Side-chain substitutions in a minibinder against a HEPN domain-containing protein

The binder covers an exposed stretch of β-strand, its neighboring loops and parts of nearby helices on a HEPN domain-containing protein from Pseudomonadota. All structures here are computed, and every statement about binding is a prediction drawn from a modeled interface, not a measurement.

Target sequence: MGIKGETCIGFLESSQEFLLSAELVLNKTHGVFLPAYFLLGRSIELSLKAFLLHRGLPIKELRKKKYGHNLVTLLNESLNKGIEKEIAINNVEKGVIELLSYDYADKRFEYRITGGQYCLPLIDVTCEIAKKLAFMDLNNLCYPD

Starting 72-residue binder: MKEFKPNSKAPFNIYDISKDTVTLLKMKGDKVVLRITVPREDVAYEIATIDEDGNMTVRLVGKNGEVLGMEL

Predicted starting complex, target first:
């Protein structure tokens, strides 16, 4: 049986696949490797969208420009909808997502910026928060009220 | 890309993050020509800069905004 892509479980499974892809890449690379940040950003994006969909935000709202690839907007809405009741996200981890979003939302990890700068969270903390989000307990998080 | 080769003209091309330290390496060919290691707990984030030739350099930034051990 397949998993429907635009569902809570579908987004979360896709998030796990991007996380595993990032981990595989990081095992084989050294130094700053911008594609890994793209993969982790996509994992975080999909995890937050899975949570929001479960909490009743319609899929058409998730497609709007203000959400899209904006990790800060997704994080803030997730906090408003009680994600911290389900998983612990400390202030450092919130800062990691906010810093990552600056380059992620503008596709700067996909389209390298010659002559520019990237302010990058440490990759290990980024992997840690991506993993926390990607492995949310669906049975507890995906029960609407 | 099968292999990422460090750019020896940049101050730092490679880093390792361990439980206790972050280490930046500058490579010239296959040789490490400079190594900077700082406590992991001192590092807040990194700045990666890409020059006009596409070369990347990395600076470690501390919790107070100071650049850590980036240049000797």

The binder's fourth strand pairs with target residues Gly115 to Leu120. Target Val32 and Leu34 lie beside this pairing, with Leu122 and Asp124 just past its end. Substitutions are always in the binder, and each variant is compared with the baseline, the best design up to that point.

The first variant combines A48G and E52R. Binder Ala48 makes a backbone hydrogen bond with target Tyr118, while Glu52 only grazes target Thr114. The pair is computed to be unfavorable, and no reliable binding pose emerges. Glycine may loosen the pairing strand, although the charge reversal could also contribute.

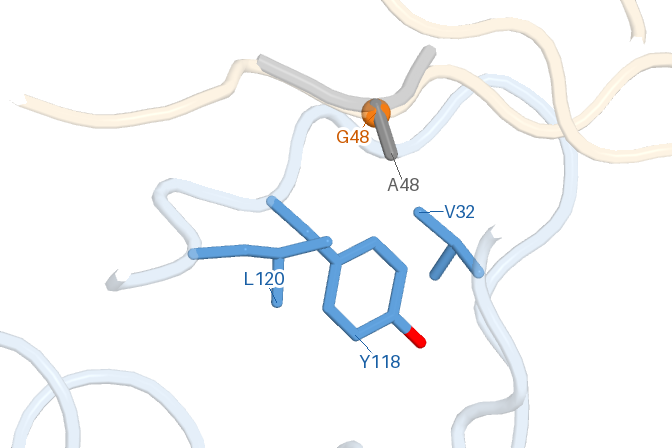
A48G near target Val32, Tyr118 and Leu120, with the old side chain in gray, the new one in orange and target residues in blue. Throughout, dashed lines are the polar contacts of just the one model drawn; a bond that most other predictions lack is treated as absent in the text.

R40S replaces a binder loop arginine that forms a salt bridge with target Asp124. This substitution is computed to be unfavorable. The model cannot place the binder with confidence, plausibly because serine is too short to engage the carboxylate.

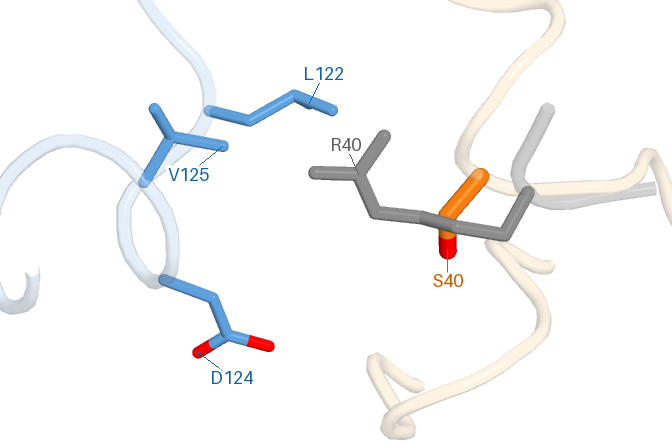
R40S near target Leu122, Asp124 and Val125.

Y15F and Y45K alter binder tyrosines that rest on target Gly31 and Val32, and on target Leu99 and Cys119, respectively. Together they are computed to be strongly unfavorable, with no dependable pose. Lysine may be a poor cover for the nonpolar Leu99 patch, but its effect cannot be separated from the loss of the binder's Tyr15 hydroxyl.

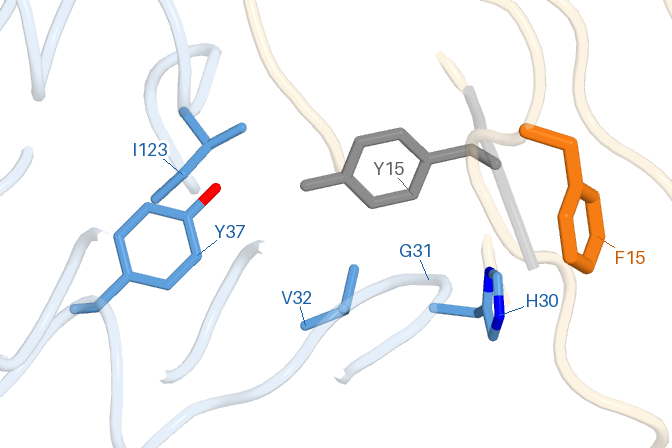
Y15F, laid onto the earlier design's pose, near target His30, Gly31, Val32, Tyr37 and Ile123.

I17V shortens a binder side chain lying against target Leu122 and Asp124, and R40A removes the arginine paired with that aspartate. The variant is computed to be unfavorable, and its placement is uncertain. Like serine, alanine probably leaves target Asp124 without a partner, though the smaller valine may matter too.

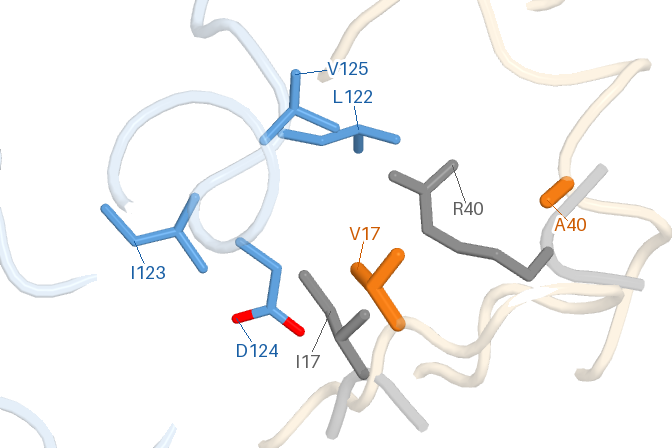
I17V and R40A near target Leu122, Ile123, Asp124 and Val125.

E46L changes a binder glutamate that bonds through its backbone to target Leu120 and leans on target Leu122. It is computed to be favorable and becomes the baseline. Leucine keeps the backbone bond and packs against Leu120 itself. Binder Tyr15 gains a hydrogen bond to the backbone of target Ile123, and binder Ile50 reaches target Thr114. These greasy surroundings likely suit leucine better than a carboxylate, which is costly to strip of water.

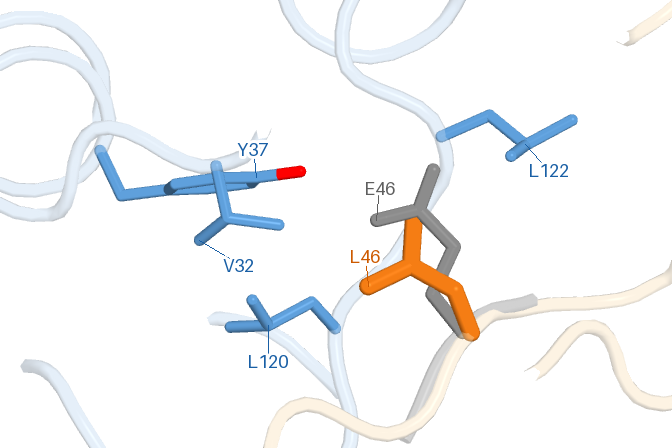
E46L near target Val32, Tyr37, Leu120 and Leu122.

V22W enlarges a binder residue at the fringe of target Leu122, while M56I replaces a methionine spanning target Val32 and Leu34. The combination is computed to be strongly unfavorable. Tryptophan packs on Leu122, but isoleucine retains only Val32. Binder Ile17 loses its contacts and Tyr15 its hydrogen bond, although Ala48 reaches target Leu120. Crowding by the indole or the shorter reach of isoleucine could be responsible.

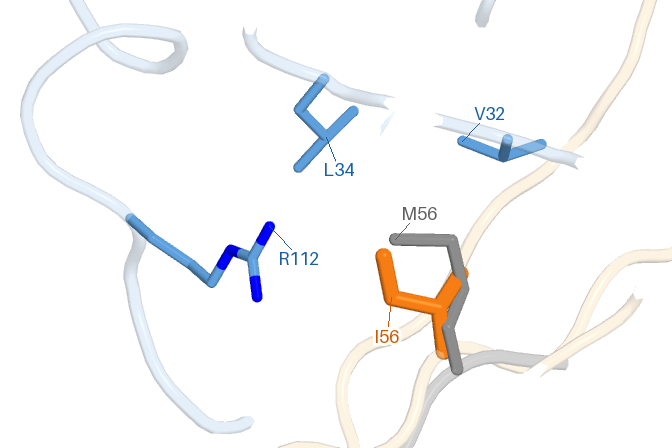
M56I near target Val32, Leu34 and Arg112.

R40H and I50V come next. Binder Arg40 holds the salt bridge to target Asp124, and Ile50 contacts target Arg112, Thr114 and Tyr118 while bonding to the backbone of Gly115 and Gly116. The pair is computed to be favorable, and both are carried forward. Histidine hydrogen-bonds to Asp124 and packs against it and target Leu122. Valine gives up only the Arg112 contact, and binder Gly54 now bonds to that arginine through its backbone, while Tyr15 loses its hydrogen bond. Histidine's mix of polar and packing contacts may help, as may the room valine leaves, but neither is tested alone.

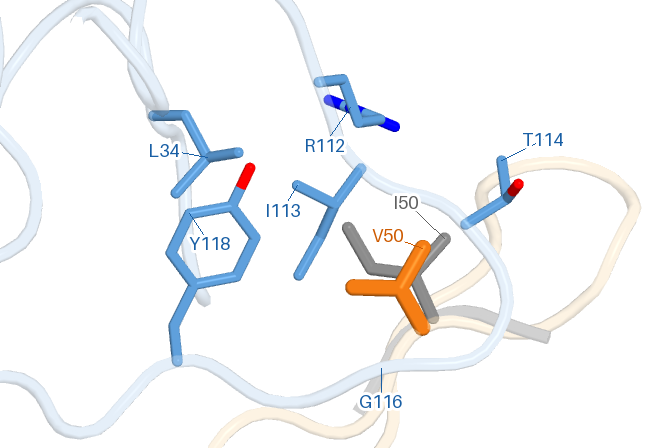
I50V near target Leu34, Arg112, Thr114, Gly116 and Tyr118.

N13F affects a binder residue that brushes target Gly31, and A48T one that touches target Val32 and pairs with Tyr118. The result is computed to be neutral, so the baseline stands. Phenylalanine stays peripheral, and threonine keeps the backbone bond but loses Val32. Gains near target His30 and Leu122 may offset losses at Thr114, Gln117 and Leu120.

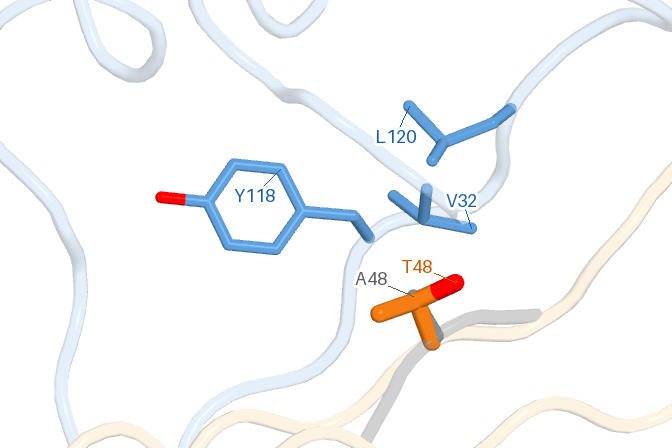
A48T near target Val32, Tyr118 and Leu120.

V43L lengthens a binder loop residue resting on target Leu122, and D51V replaces an aspartate at the edge of target Thr114 and Gly115. This variant is computed to be strongly unfavorable. Without a trustworthy pose, the contacts offer no explanation.

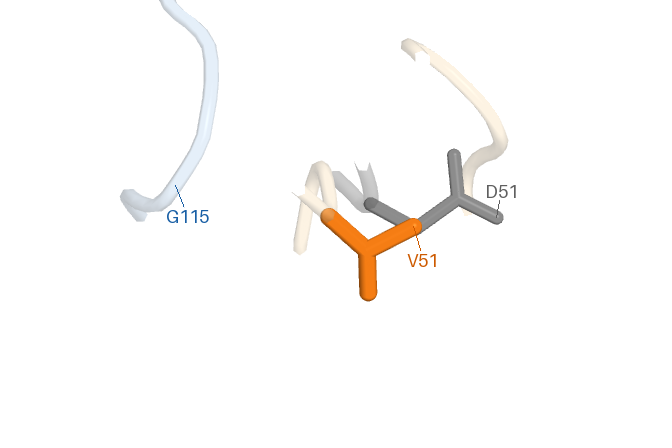
D51V near target Gly115.

H40R and L46E restore the starting residues where binder His40 meets target Leu122 and Asp124, and binder Leu46 meets target Leu120. The double reversion is computed to be strongly unfavorable, even though the salt bridge returns and glutamate still contacts Leu120. Placing a charge in nonpolar surroundings probably contributes, in line with E46L, and the loss of histidine's packing may add to it.

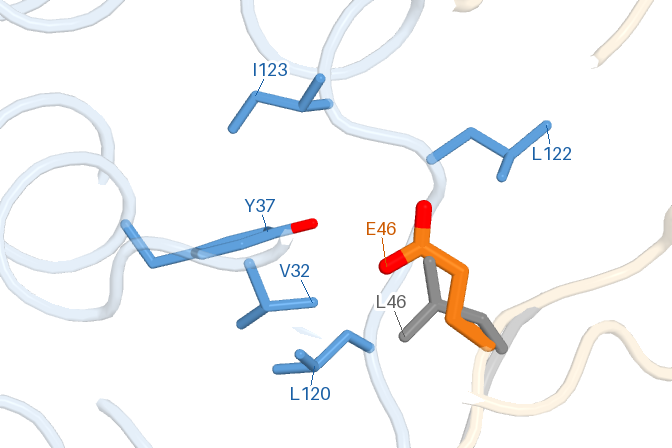
L46E near target Val32, Tyr37, Leu120 and Leu122.

T49H replaces a binder threonine that packs against and hydrogen-bonds to target Gln117. Its effect is computed to be neutral, and it is not retained. Histidine preserves both interactions, which suggests some latitude for polar side chains here, although binder Met56 slips off target Leu34.

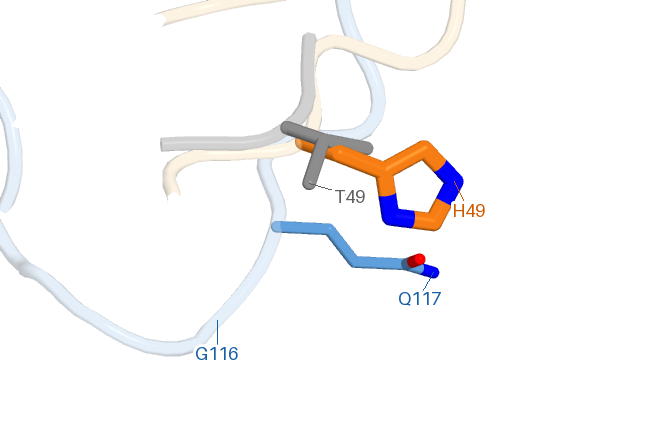
T49H near target Gly116 and Gln117.

T49H is then paired with D51N, changing both the partner of target Gln117 and the aspartate skirting target Thr114 and Gly115. This too is computed to be neutral and is set aside. Histidine now lies against Gly115 instead, and asparagine remains marginal. Neither the Gln117 hydrogen bond nor the negative charge appears essential.

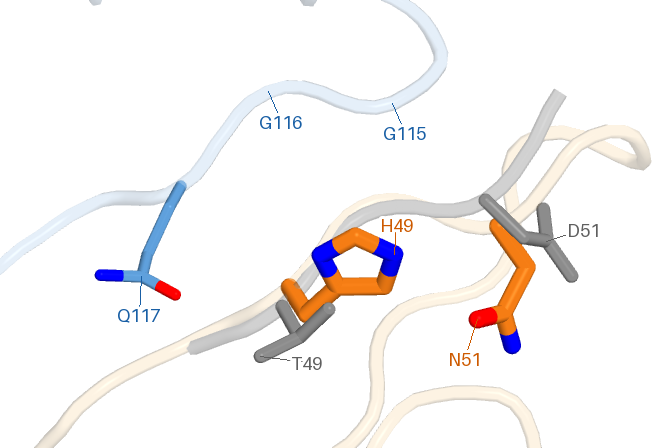
T49H and D51N near target Gly115, Gly116 and Gln117.

On its own, V43L extends the binder valine that touches target Leu122. It is computed to be unfavorable. Leucine keeps that contact, but binder His40 loses its hold on Leu122, and binder Leu46 shifts there from target Leu120. The larger residue seems to disturb its neighbors. The steeper decline in the earlier pairing suggests that D51V carries a cost of its own.

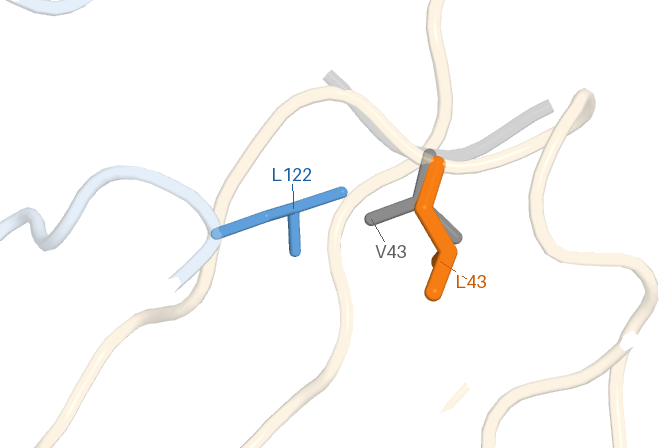
V43L near target Leu122.

Y15D replaces the binder ring lying on target Gly31 and Val32, and M27R changes a residue with no lasting target contact. The variant is computed to be favorable and becomes the baseline. Aspartate only skims target His30, and arginine stays off the interface. However, binder Asn13 now hydrogen-bonds to the backbone of target Val32, Ile14 packs on target Gly31, and Val22 on target Leu122. Removing the ring may let the first strand settle closer, though an indirect effect of M27R cannot be excluded.

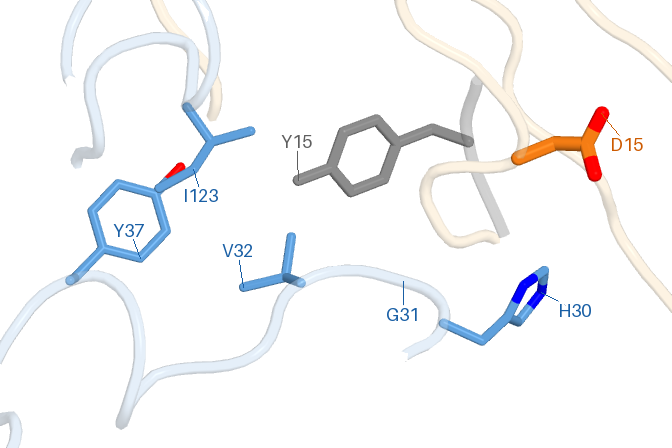
Y15D near target His30, Gly31, Val32, Tyr37 and Ile123.

S18N alters a binder loop serine that scarcely reaches target Asp124. The substitution is computed to be unfavorable. Asparagine is just as peripheral, and binder Leu46 loses a contact with target Val32. The local contacts do not account for this result.

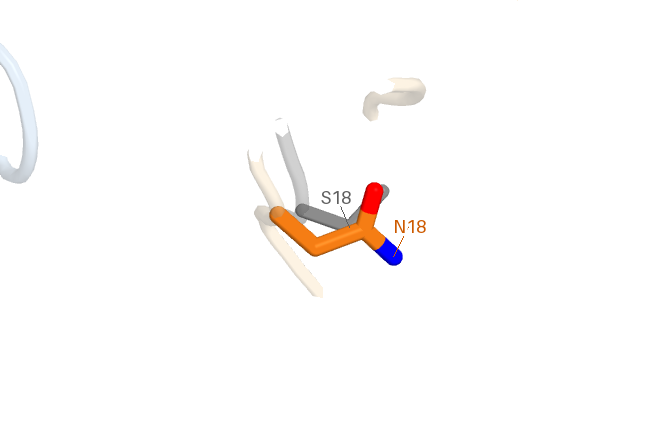
S18N, with no target residue close enough to be drawn.

L46G removes the binder side chain that now packs against both target Val32 and Leu120. It is computed to be strongly unfavorable. The backbone bond to Leu120 survives, but the packing disappears, and binder Ile14 and Tyr45 lose target Gly31 and Cys119, respectively. An unfilled hydrophobic space and a more flexible strand are likely causes.

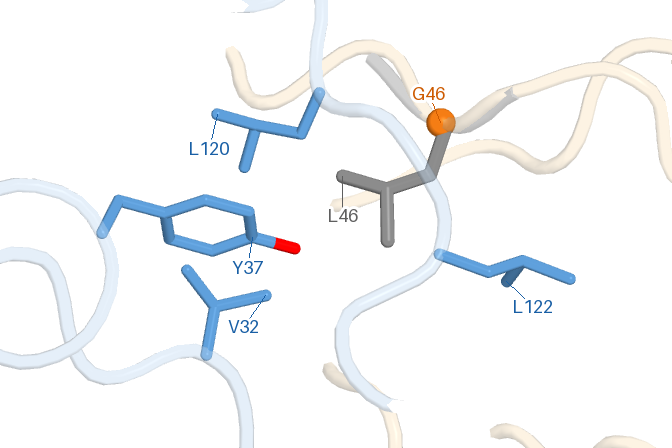
L46G near target Val32, Tyr37, Leu120 and Leu122.

L46Y puts an aromatic ring in place of the same leucine between target Val32 and Leu120. This is also computed to be strongly unfavorable. Tyrosine keeps its interactions with Leu120 and reaches target Leu122, but gives up Val32. Binder Val22 loses Leu122, and binder Asp51 loses a backbone bond to target Gly115. The ring is probably too bulky to fit without disturbing the strand pairing.

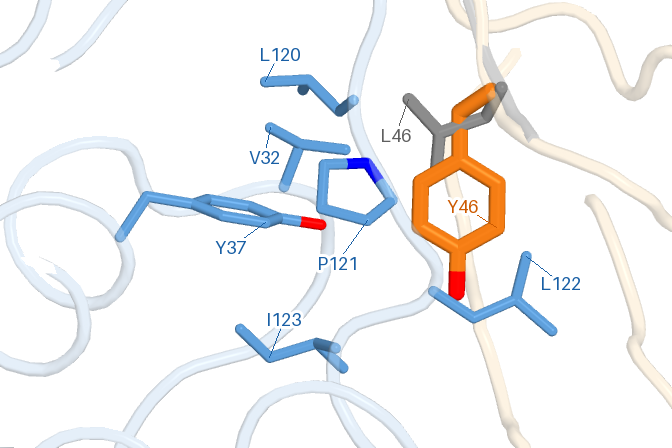
L46Y near target Val32, Tyr37, Leu120, Pro121 and Leu122.

The best design carries Y15D, M27R, R40H, E46L and I50V. It is computed to be much more favorable than the starting binder, and its interface is predicted with confidence.

Final binder sequence: MKEFKPNSKAPFNIDDISKDTVTLLKRKGDKVVLRITVPHEDVAYLIATVDEDGNMTVRLVGKNGEVLGMEL

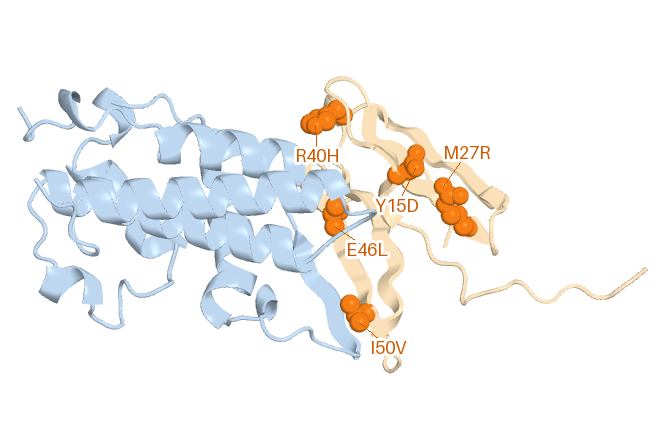
The final complex, with the target in pale blue, the binder in pale orange and side chains that differ from the start as orange spheres.

For this target, the predictions favor a binder strand whose backbone pairs with target Gly115, Gly116, Tyr118 and Leu120, supported by well-sized nonpolar side chains. The clearest preference is at binder position 46, where leucine fits against target Val32 and Leu120 and outperforms glutamate, glycine and tyrosine. Position 40 favors a hydrogen-bond donor that reaches target Asp124, with histidine also covering Leu122, and position 43 favors valine over leucine. The best design also has Val50 on target Tyr118, Tyr45 on target Leu99 and Cys119, Met56 on target Val32 and Leu34, and a small Asp15 beside the target's His30 loop, though these are only varied alongside other substitutions. Binder positions 49 and 51 tolerate the polar replacements tried. The predictions argue against serine at position 40, asparagine at 18, glycine or a negative charge at 46, and extra bulk around target Leu122, even when it adds a contact.